# Mutating a minibinder against a putative pre-16S rRNA nuclease

The target, a putative pre-16S rRNA nuclease from unclassified Acidobacteriota: MSYSCAVRFVGVDYGARRVGLAISDATAMLARPWQVVTTDEPDPEHAAAMIADFMPMLVNDGDGLDGIVVGLPKRLDGTDTDQTPNARIFGEALEVITGLPVTFQDERLTSVEAEAQLAQREKDWKKRKQQIDAVAAAIMLQDFLDARVRA

The starting binder, 94 residues long: SYEEALERNGRTVASWIDENPFWISMGIYIIKTLAEKLLEREEELELIVRLYERALRVFDRIDEKDWEAYKELKEEAEEKLEKYRRKLEEARRQ

The predicted pose of the binder on its target:
């Protein structure tokens, strides 16, 4: 009899040159930044293949992986940015490659909160830049986890 | 169990804070987020206090030239630590 019924998500903040990754705990309570993956080209299907390579280690560890949450960039008025189609292509490709469910999470408020925290508190631009995409992914993932509980 | 999940979350947050001193603002955000989800039982309050104490020690590792930039964040963490210490004392008197 298994007592472990883990629920865990990965959050992904897609970008043309860098992809930010976040991971939740096994009870889907708390998101944290995980890492940043740099890509060598801006093709969203190529980026999805690179990110898919990280998923087996989580699927096969003791906690598993229940799904992937992909941030969807939007303007404040709700319209698509130039990058919104690429984020959709990325998430759809990631779902096909991994076989894991992908949910899209609206990033409008997440980006503002992440920037406000960063601007107030971190002075070293180079060190900040190395991790900012993973921080943004974590804030986006936390919004998803919180909304999941309310639903 | 809930208690096991709480201990794992606490260790994970503590490790992240220690490994990422240049992102202490995110560390404090994670502590705040965790605290908002807890029931404020005695053991949960003990965890929150330990995490804020650990975060405050990270400010000692930040270069002195950067301390003014982090002043408001440090003061916020100190206020939260004091708040949760008072709640912990009240819970222990029950």
């Amino acid at each position: 009899m298994s007592y472990s019924c883990a629920v865990r998500f990965v959050g992904v903040d897609y970008g043309a040159r860098r992809v930010g990754l976040a991971i939740s705990d096994a009870t889907a309570m708390l998101a944290r930044p995980w890492q940043v993956v740099t890509t060598d080209e801006p093709d969203p299907e190529h980026a999805a293949a690179m990110i898919a390579d990280f998923m087996p280690m989580l699927v096969n560890d003791g906690d598993g992986l229940d799904g992937i949450v992909v941030g969807l960039p939007k303007r404040l008025d709700g319209t698509d940015t130039d990058q919104t189609p690429n984020a959709r292509i990325f998430g759809e490709a990631l779902e096909v490659i991994t076989g894991l469910p992908v949910t899209f999470q609206d990033e409008r408020l997440t980006s503002v909160e992440a920037e406000a925290q960063l601007a107030q508190r971190e002075k070293d631009w180079k060190k900040r830049k190395q991790q900012i995409d993973a921080v943004a992914a974590a804030i986006m993932l936390q919004d998803f986890l919180d909304a999941r509980v309310r639903a | 169990s809930y208690e096991e999940a709480l201990e794992r979350n606490g260790r994970t947050v503590a490790s992240w804070i220690d490994e990422n001193p240049f992102w202490i603002s995110m560390g404090i955000y994670i502590i705040k987020t965790l605290a908002e989800k807890l029931l404020e039982r005695e053991e949960e309050l003990e965890l929150i206090v330990r995490l804020y104490e650990r975060a405050l020690r990270v400010f000692d590792r930040i270069d002195e030239k950067d301390w003014e930039a982090y002043k408001e964040l440090k003061e916020e963490a100190e206020e939260k630590l004091e708040k949760y210490r008072r709640k912990l004392e009240e819970a222990r008197r029950q």

The site on the target has two parts. A loop and strand run from Asp25 to Pro33, presenting Met29 and Leu30. A largely helical region from Glu113 to Asp146 sets nonpolar Ile132, Val135 and Ile139 among charged and polar neighbours.

All structures here are predicted, and every binding outcome is computed from them rather than measured. Each mutant is made from, and compared with, the working design, meaning the best so far.

## Phenylalanine 22 to glutamate, tryptophan 23 to aspartate

In a binder loop, Phe22 touches target Lys127, while Trp23 lies against target Leu118, Glu122, Arg128, Gln131, Ile132 and Val135. The prediction is a large setback. No reliable binding arrangement emerges, probably because two carboxylates cannot replace the aromatic packing.

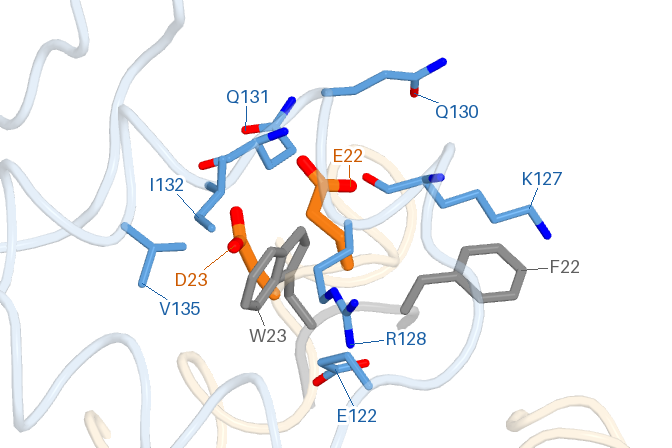
Phenylalanine 22 to glutamate and tryptophan 23 to aspartate, overlaid on the earlier pose near target Lys127 and Ile132, with old side chains gray, new ones orange and target residues blue. In every panel, a dashed line is a polar contact in that particular model; the text counts only contacts that most of the models share.

## Tyrosine 29 to glutamate, leucine 34 to tyrosine

On binder helix 2, Tyr29 grazes target Ile139 and Gln142, and Leu34 meets target Leu30. Predicted affinity decreases sharply, and the binder's placement becomes uncertain. Either charge beside Ile139 or bulk beside Leu30 could be responsible.

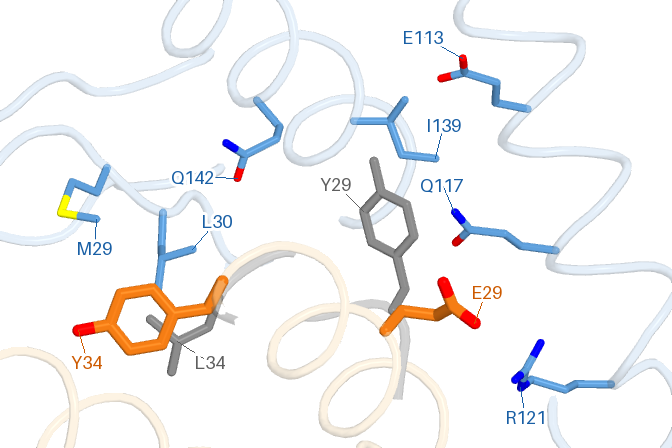
Tyrosine 29 to glutamate and leucine 34 to tyrosine, with target Leu30, Ile139 and Gln142.

## Tyrosine 29 to phenylalanine, threonine 33 to glutamate

Binder Thr33, a turn beyond the lightly engaged Tyr29, rests against target Leu30 and Gln142. Modelled binding deteriorates greatly, leaving no dependable complex. Glutamate may be too long and charged for threonine's place, though its effect is not isolated.

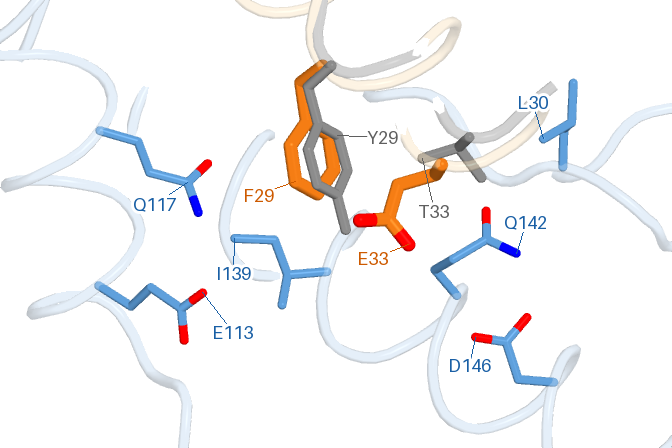
Tyrosine 29 to phenylalanine and threonine 33 to glutamate, with target Leu30, Gln142 and Asp146.

## Methionine 26 to tyrosine, tyrosine 29 to phenylalanine

Met26, on binder helix 2, nestles among target Pro33, Val135 and Ile139, with Tyr29 at the patch's edge. The pair produces much weaker predicted binding and no convincing docking. A rigid, hydroxyl-bearing ring may fit worse than flexible methionine, but Phe29, shared with the previous mutant, could also be at fault.

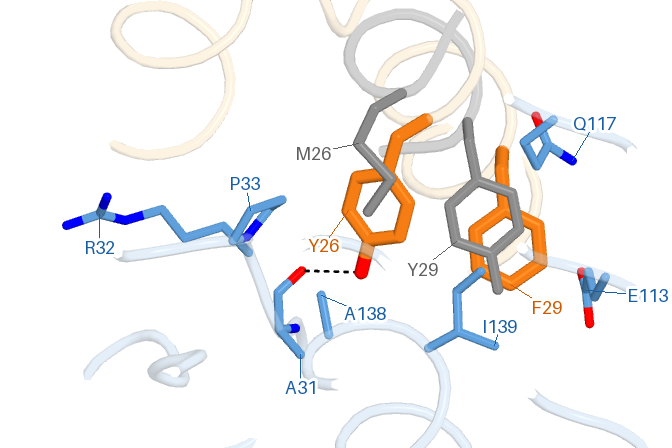
Methionine 26 to tyrosine and tyrosine 29 to phenylalanine, with target Pro33 and Ile139.

## Leucine 34 to valine, lysine 37 to arginine

Further along helix 2, binder Leu34 contacts target Leu30, while Lys37 touches target Met29 and forms a salt bridge with Asp146. Computed binding comes out far weaker than for the working design. No trustworthy contacts remain to explain this. Both mutations preserve chemical class, so shape may matter.

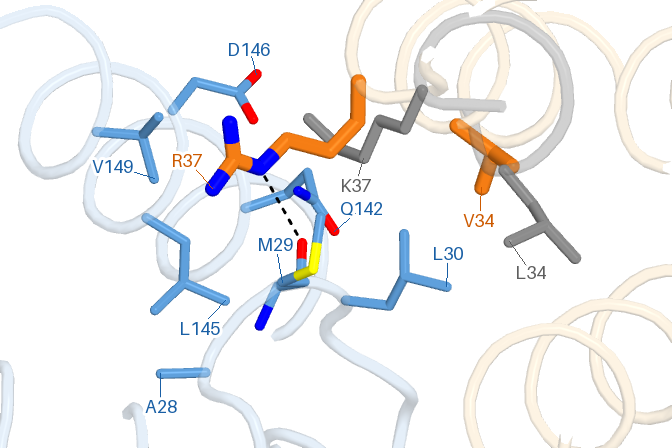
Leucine 34 to valine and lysine 37 to arginine, with target Met29, Leu30 and Asp146.

## Isoleucine 30 to leucine, valine 49 to isoleucine

Binder Ile30, on helix 2, leans on target Leu30; Val49, on helix 3, has no lasting target contact. The model suggests much higher affinity than before, and this mutant becomes the working design.

The new leucine keeps the same partner. Meanwhile, binder Trp16 loses its hydrogen bond to the target's Pro33 backbone, and binder Leu34 parts from target Leu30, so the contacts do not explain the gain. Leucine's greater preference for helices, or better internal packing by Ile49, might contribute.

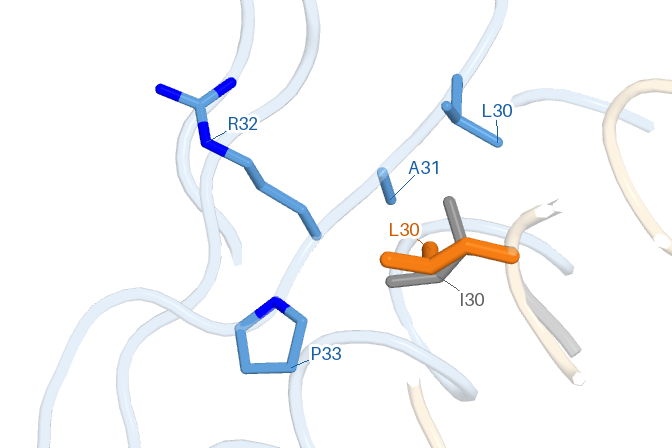
Isoleucine 30 to leucine, with target Leu30, Arg32 and Pro33.

## Tryptophan 23 to leucine, tyrosine 29 to glutamine

Binder Trp23 now contacts target Arg128, Gln131, Ile132 and Val135, hydrogen bonding to Gln131, while Tyr29 covers target Ile139. The predicted result is a setback.

The binder moves: Leu23 reaches only Gln131, Gln29 has no regular partner, and Ser25 gains a hydrogen bond to target Glu115. That bond apparently cannot repay the lost nonpolar packing.

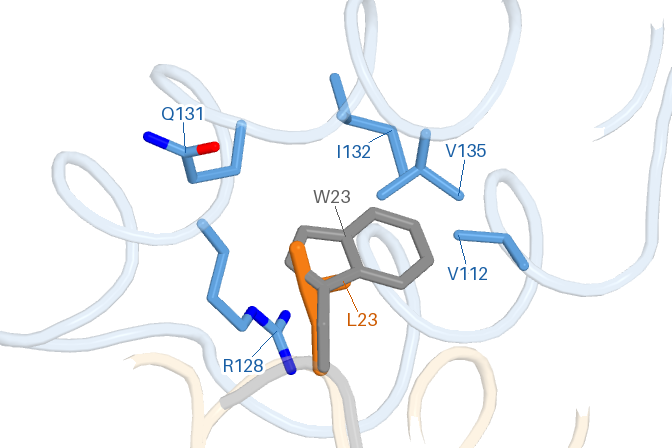
Tryptophan 23 to leucine near target Gln131 and Val135, with the old binder overlaid on the new pose.

## Arginine 8 to threonine, tryptophan 16 to tyrosine

On binder helix 1, Arg8 brushes target Thr27 and Trp16 lies against target Pro33. This mutant's expected affinity falls steeply.

Tyr16 retains the proline contact and Thr8 is disengaged, but the binder resettles with its Lys65 near target Lys123. Charge repulsion and the smaller ring are both plausible costs.

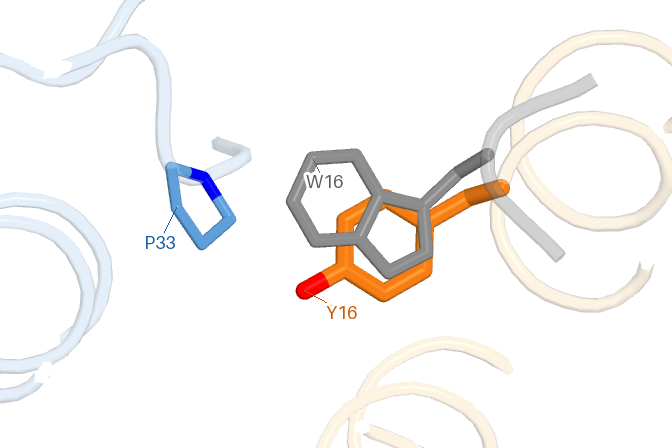
Tryptophan 16 to tyrosine, with target Pro33.

## Valine 13 to methionine, isoleucine 24 to arginine

Binder Val13, on helix 1, just reaches target Leu30; Ile24, on helix 2, has no consistent target partner. Predicted binding worsens greatly, and the binder cannot be placed reliably. The sparse original contacts offer little explanation, although longer side chains might disturb the binder's own packing.

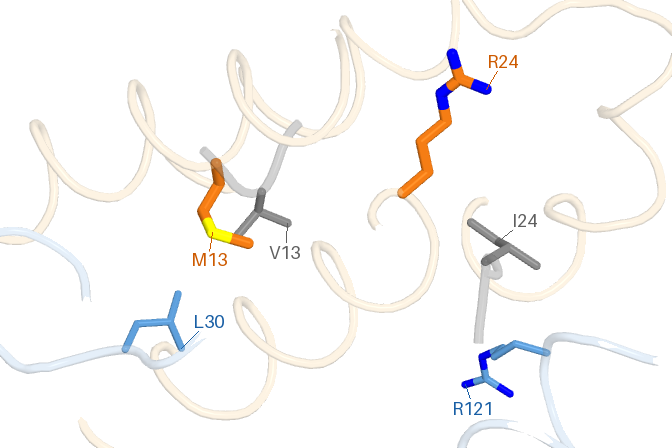
Valine 13 to methionine and isoleucine 24 to arginine, with target Leu30 and Arg121.

## Arginine 8 to lysine, phenylalanine 22 to glutamine

Binder Arg8 skims target Thr27, and Phe22 now rests on target Arg128. These mutations produce tighter predicted binding, and both are carried forward.

In an adjusted pose, Gln22 contacts target Asp124, Lys127 and Arg128. It hydrogen bonds to target Gln131 and, through its own backbone, to Arg128. Binder Trp23 gives up its bond to Gln131, and Lys8 makes no persistent contact. Glutamine plausibly suits this polar rim better than phenylalanine, though Lys8 may share the credit.

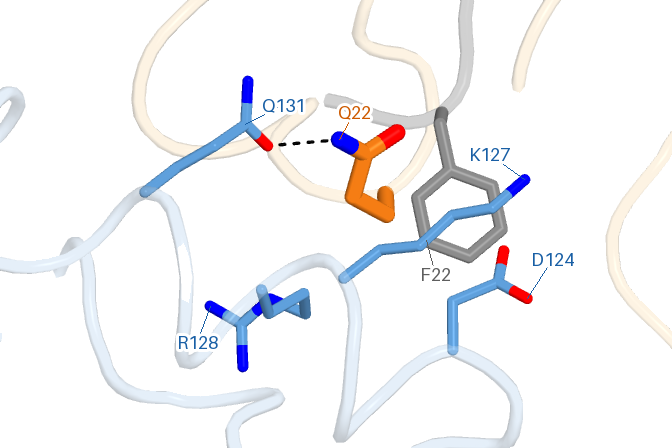
Phenylalanine 22 to glutamine, with target Asp124, Lys127, Arg128 and Gln131.

## Tryptophan 23 to tyrosine, serine 25 to isoleucine

Binder Trp23 now spans target Gln117, Arg128, Gln131, Ile132 and Val135, and hydrogen bonds to the Arg128 backbone. Ser25, on helix 2, grazes target Glu115 and Arg128. Modelled binding comes out far weaker than for the working design, with no credible arrangement. Tyrosine may not match tryptophan's reach, or isoleucine may crowd charged neighbours.

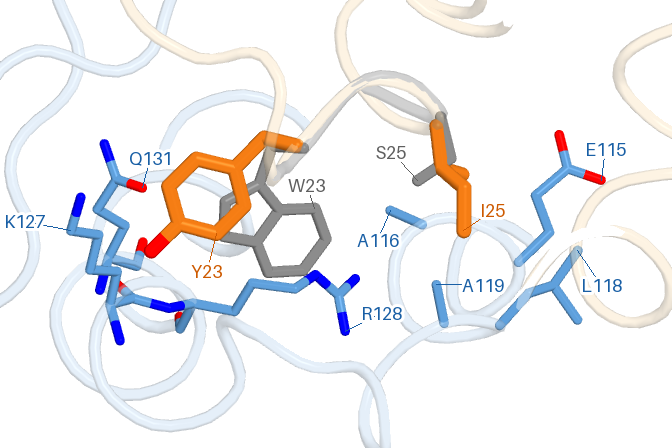
Tryptophan 23 to tyrosine and serine 25 to isoleucine, overlaid on the earlier pose near target Glu115, Arg128 and Gln131.

## Asparagine 9 to arginine, tryptophan 23 to leucine

Asn9, on binder helix 1, hydrogen bonds to target Asp25 and touches target Leu30, while Trp23 holds the helical patch. The model puts affinity far lower than before and finds no secure placement. Both parts of the site probably suffer, even though arginine's charge complements Asp25.

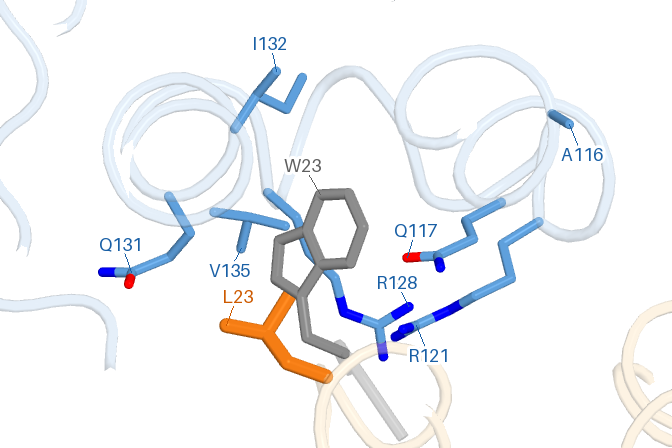
Tryptophan 23 to leucine, with target Arg128, Ile132 and Val135.

## Tryptophan 23 to aspartate, methionine 26 to phenylalanine

Binder Trp23 and Met26 share target Val135, and Met26 also meets target Pro33. The computed outcome is a major setback.

As the binder reorients, Asp23 disengages and Gln22 stops packing against target Arg128. Phe26 contacts target Pro33, Val135 and Ile139, and Tyr29 gains target Gln117, but these contacts seemingly cannot offset the missing tryptophan.

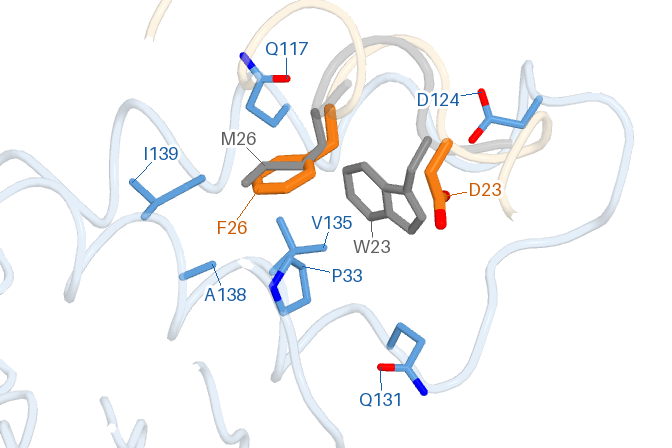
Tryptophan 23 to aspartate and methionine 26 to phenylalanine, with target Pro33, Val135 and Ile139.

## Lysine 32 to arginine, aspartate 66 to asparagine

Binder Lys32, on helix 2, lacks a stable target contact; Asp66, on helix 4, brushes target Glu122 and Lys123. Predicted affinity is roughly maintained, and neither mutation is kept. Neither new residue engages the target consistently, which probably explains the indifference.

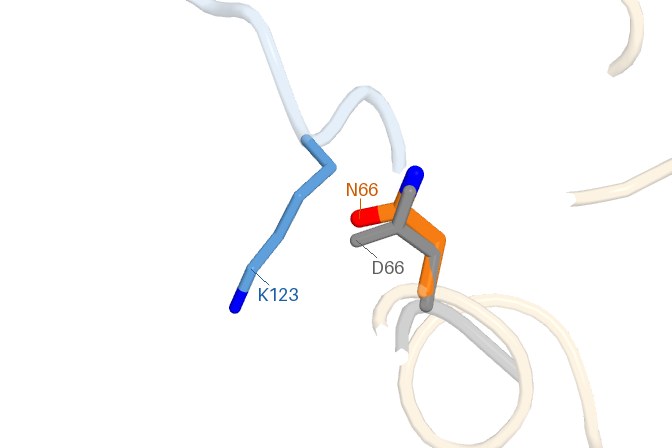
Aspartate 66 to asparagine near target Lys123, with the old binder overlaid on the new pose.

## Alanine 5 to lysine, tryptophan 23 to isoleucine

Ala5, on binder helix 1, touches target Thr27, and Trp23 covers the patch around target Ile132. Expected binding deteriorates sharply.

In the repositioned binder, Lys5 keeps Thr27 and Tyr29 gains target Gln117, but Ile23 reaches only target Arg128 and Gln131. Hydrophobic character alone appears insufficient at position 23.

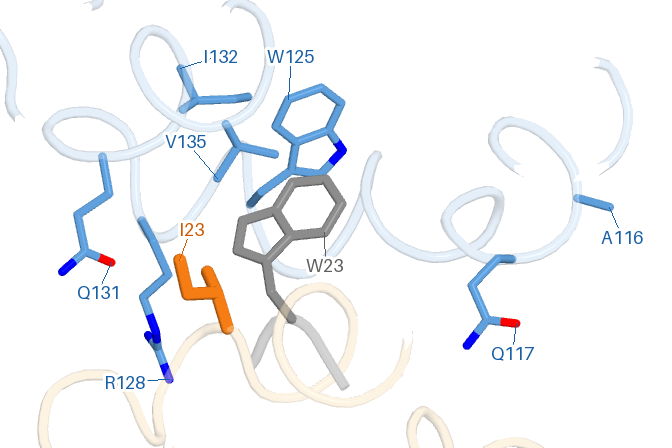
Tryptophan 23 to isoleucine, with target Arg128, Gln131, Ile132 and Val135.

## Serine 1 to methionine, aspartate 63 to tryptophan

Neither binder loop residue, Ser1 or Asp63, regularly meets the target. The mutations produce weaker predicted binding. The binder's position changes, yet neither replacement engages the target, so the contacts leave this result unexplained.

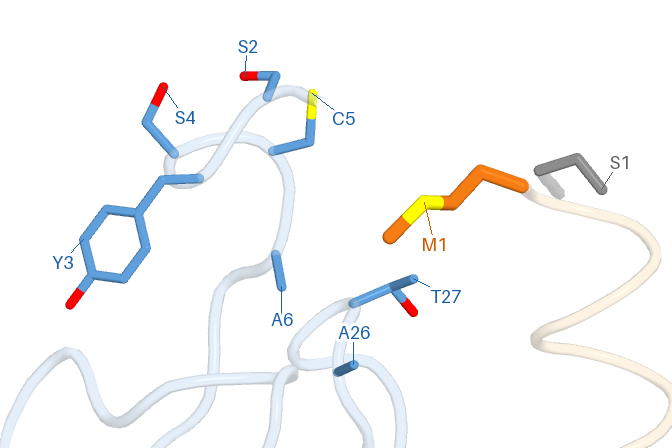
Serine 1 to methionine, with target Tyr3, Ala26 and Thr27.

## The final design and what the target wants

The best design of the series, predicted to bind far better than the start, combines arginine 8 to lysine, phenylalanine 22 to glutamine, isoleucine 30 to leucine and valine 49 to isoleucine.

Its sequence: SYEEALEKNGRTVASWIDENPQWISMGIYLIKTLAEKLLEREEELELIIRLYERALRVFDRIDEKDWEAYKELKEEAEEKLEKYRRKLEEARRQ

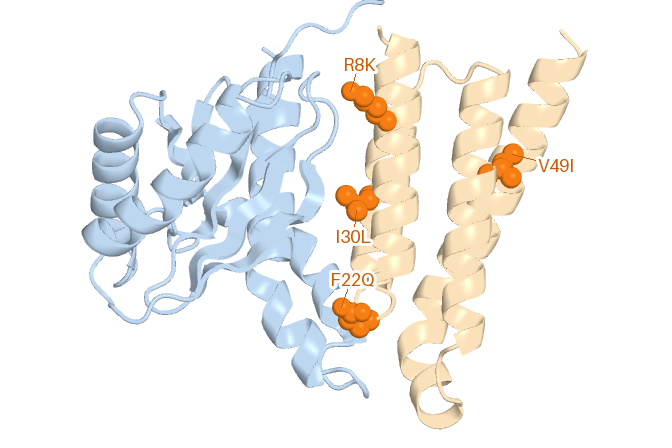
The final complex, with the target pale blue, the binder pale orange and side chains that differ from the start as orange spheres.

Because the mutations come in pairs, preferences at single positions are inferences. The predictions most consistently favor tryptophan at binder position 23, where a broad ring covers target Ile132 and Val135 and can donate a hydrogen bond. Every mutant replacing it fares worse. Beside it, they favor glutamine at 22 for the polar rim.

Across the nonpolar surface formed by target Leu30, Pro33, Val135 and Ile139, they favor binder Trp16, Met26, Tyr29, Leu30 and the compact Thr33. At the edges, they favor binder Asn9 hydrogen bonding to target Asp25, and binder Lys37 pairing with target Asp146.

The predictions argue against shrinking the tryptophans, putting carboxylates against nonpolar patches, and assuming that conservative or noncontacting mutations are harmless.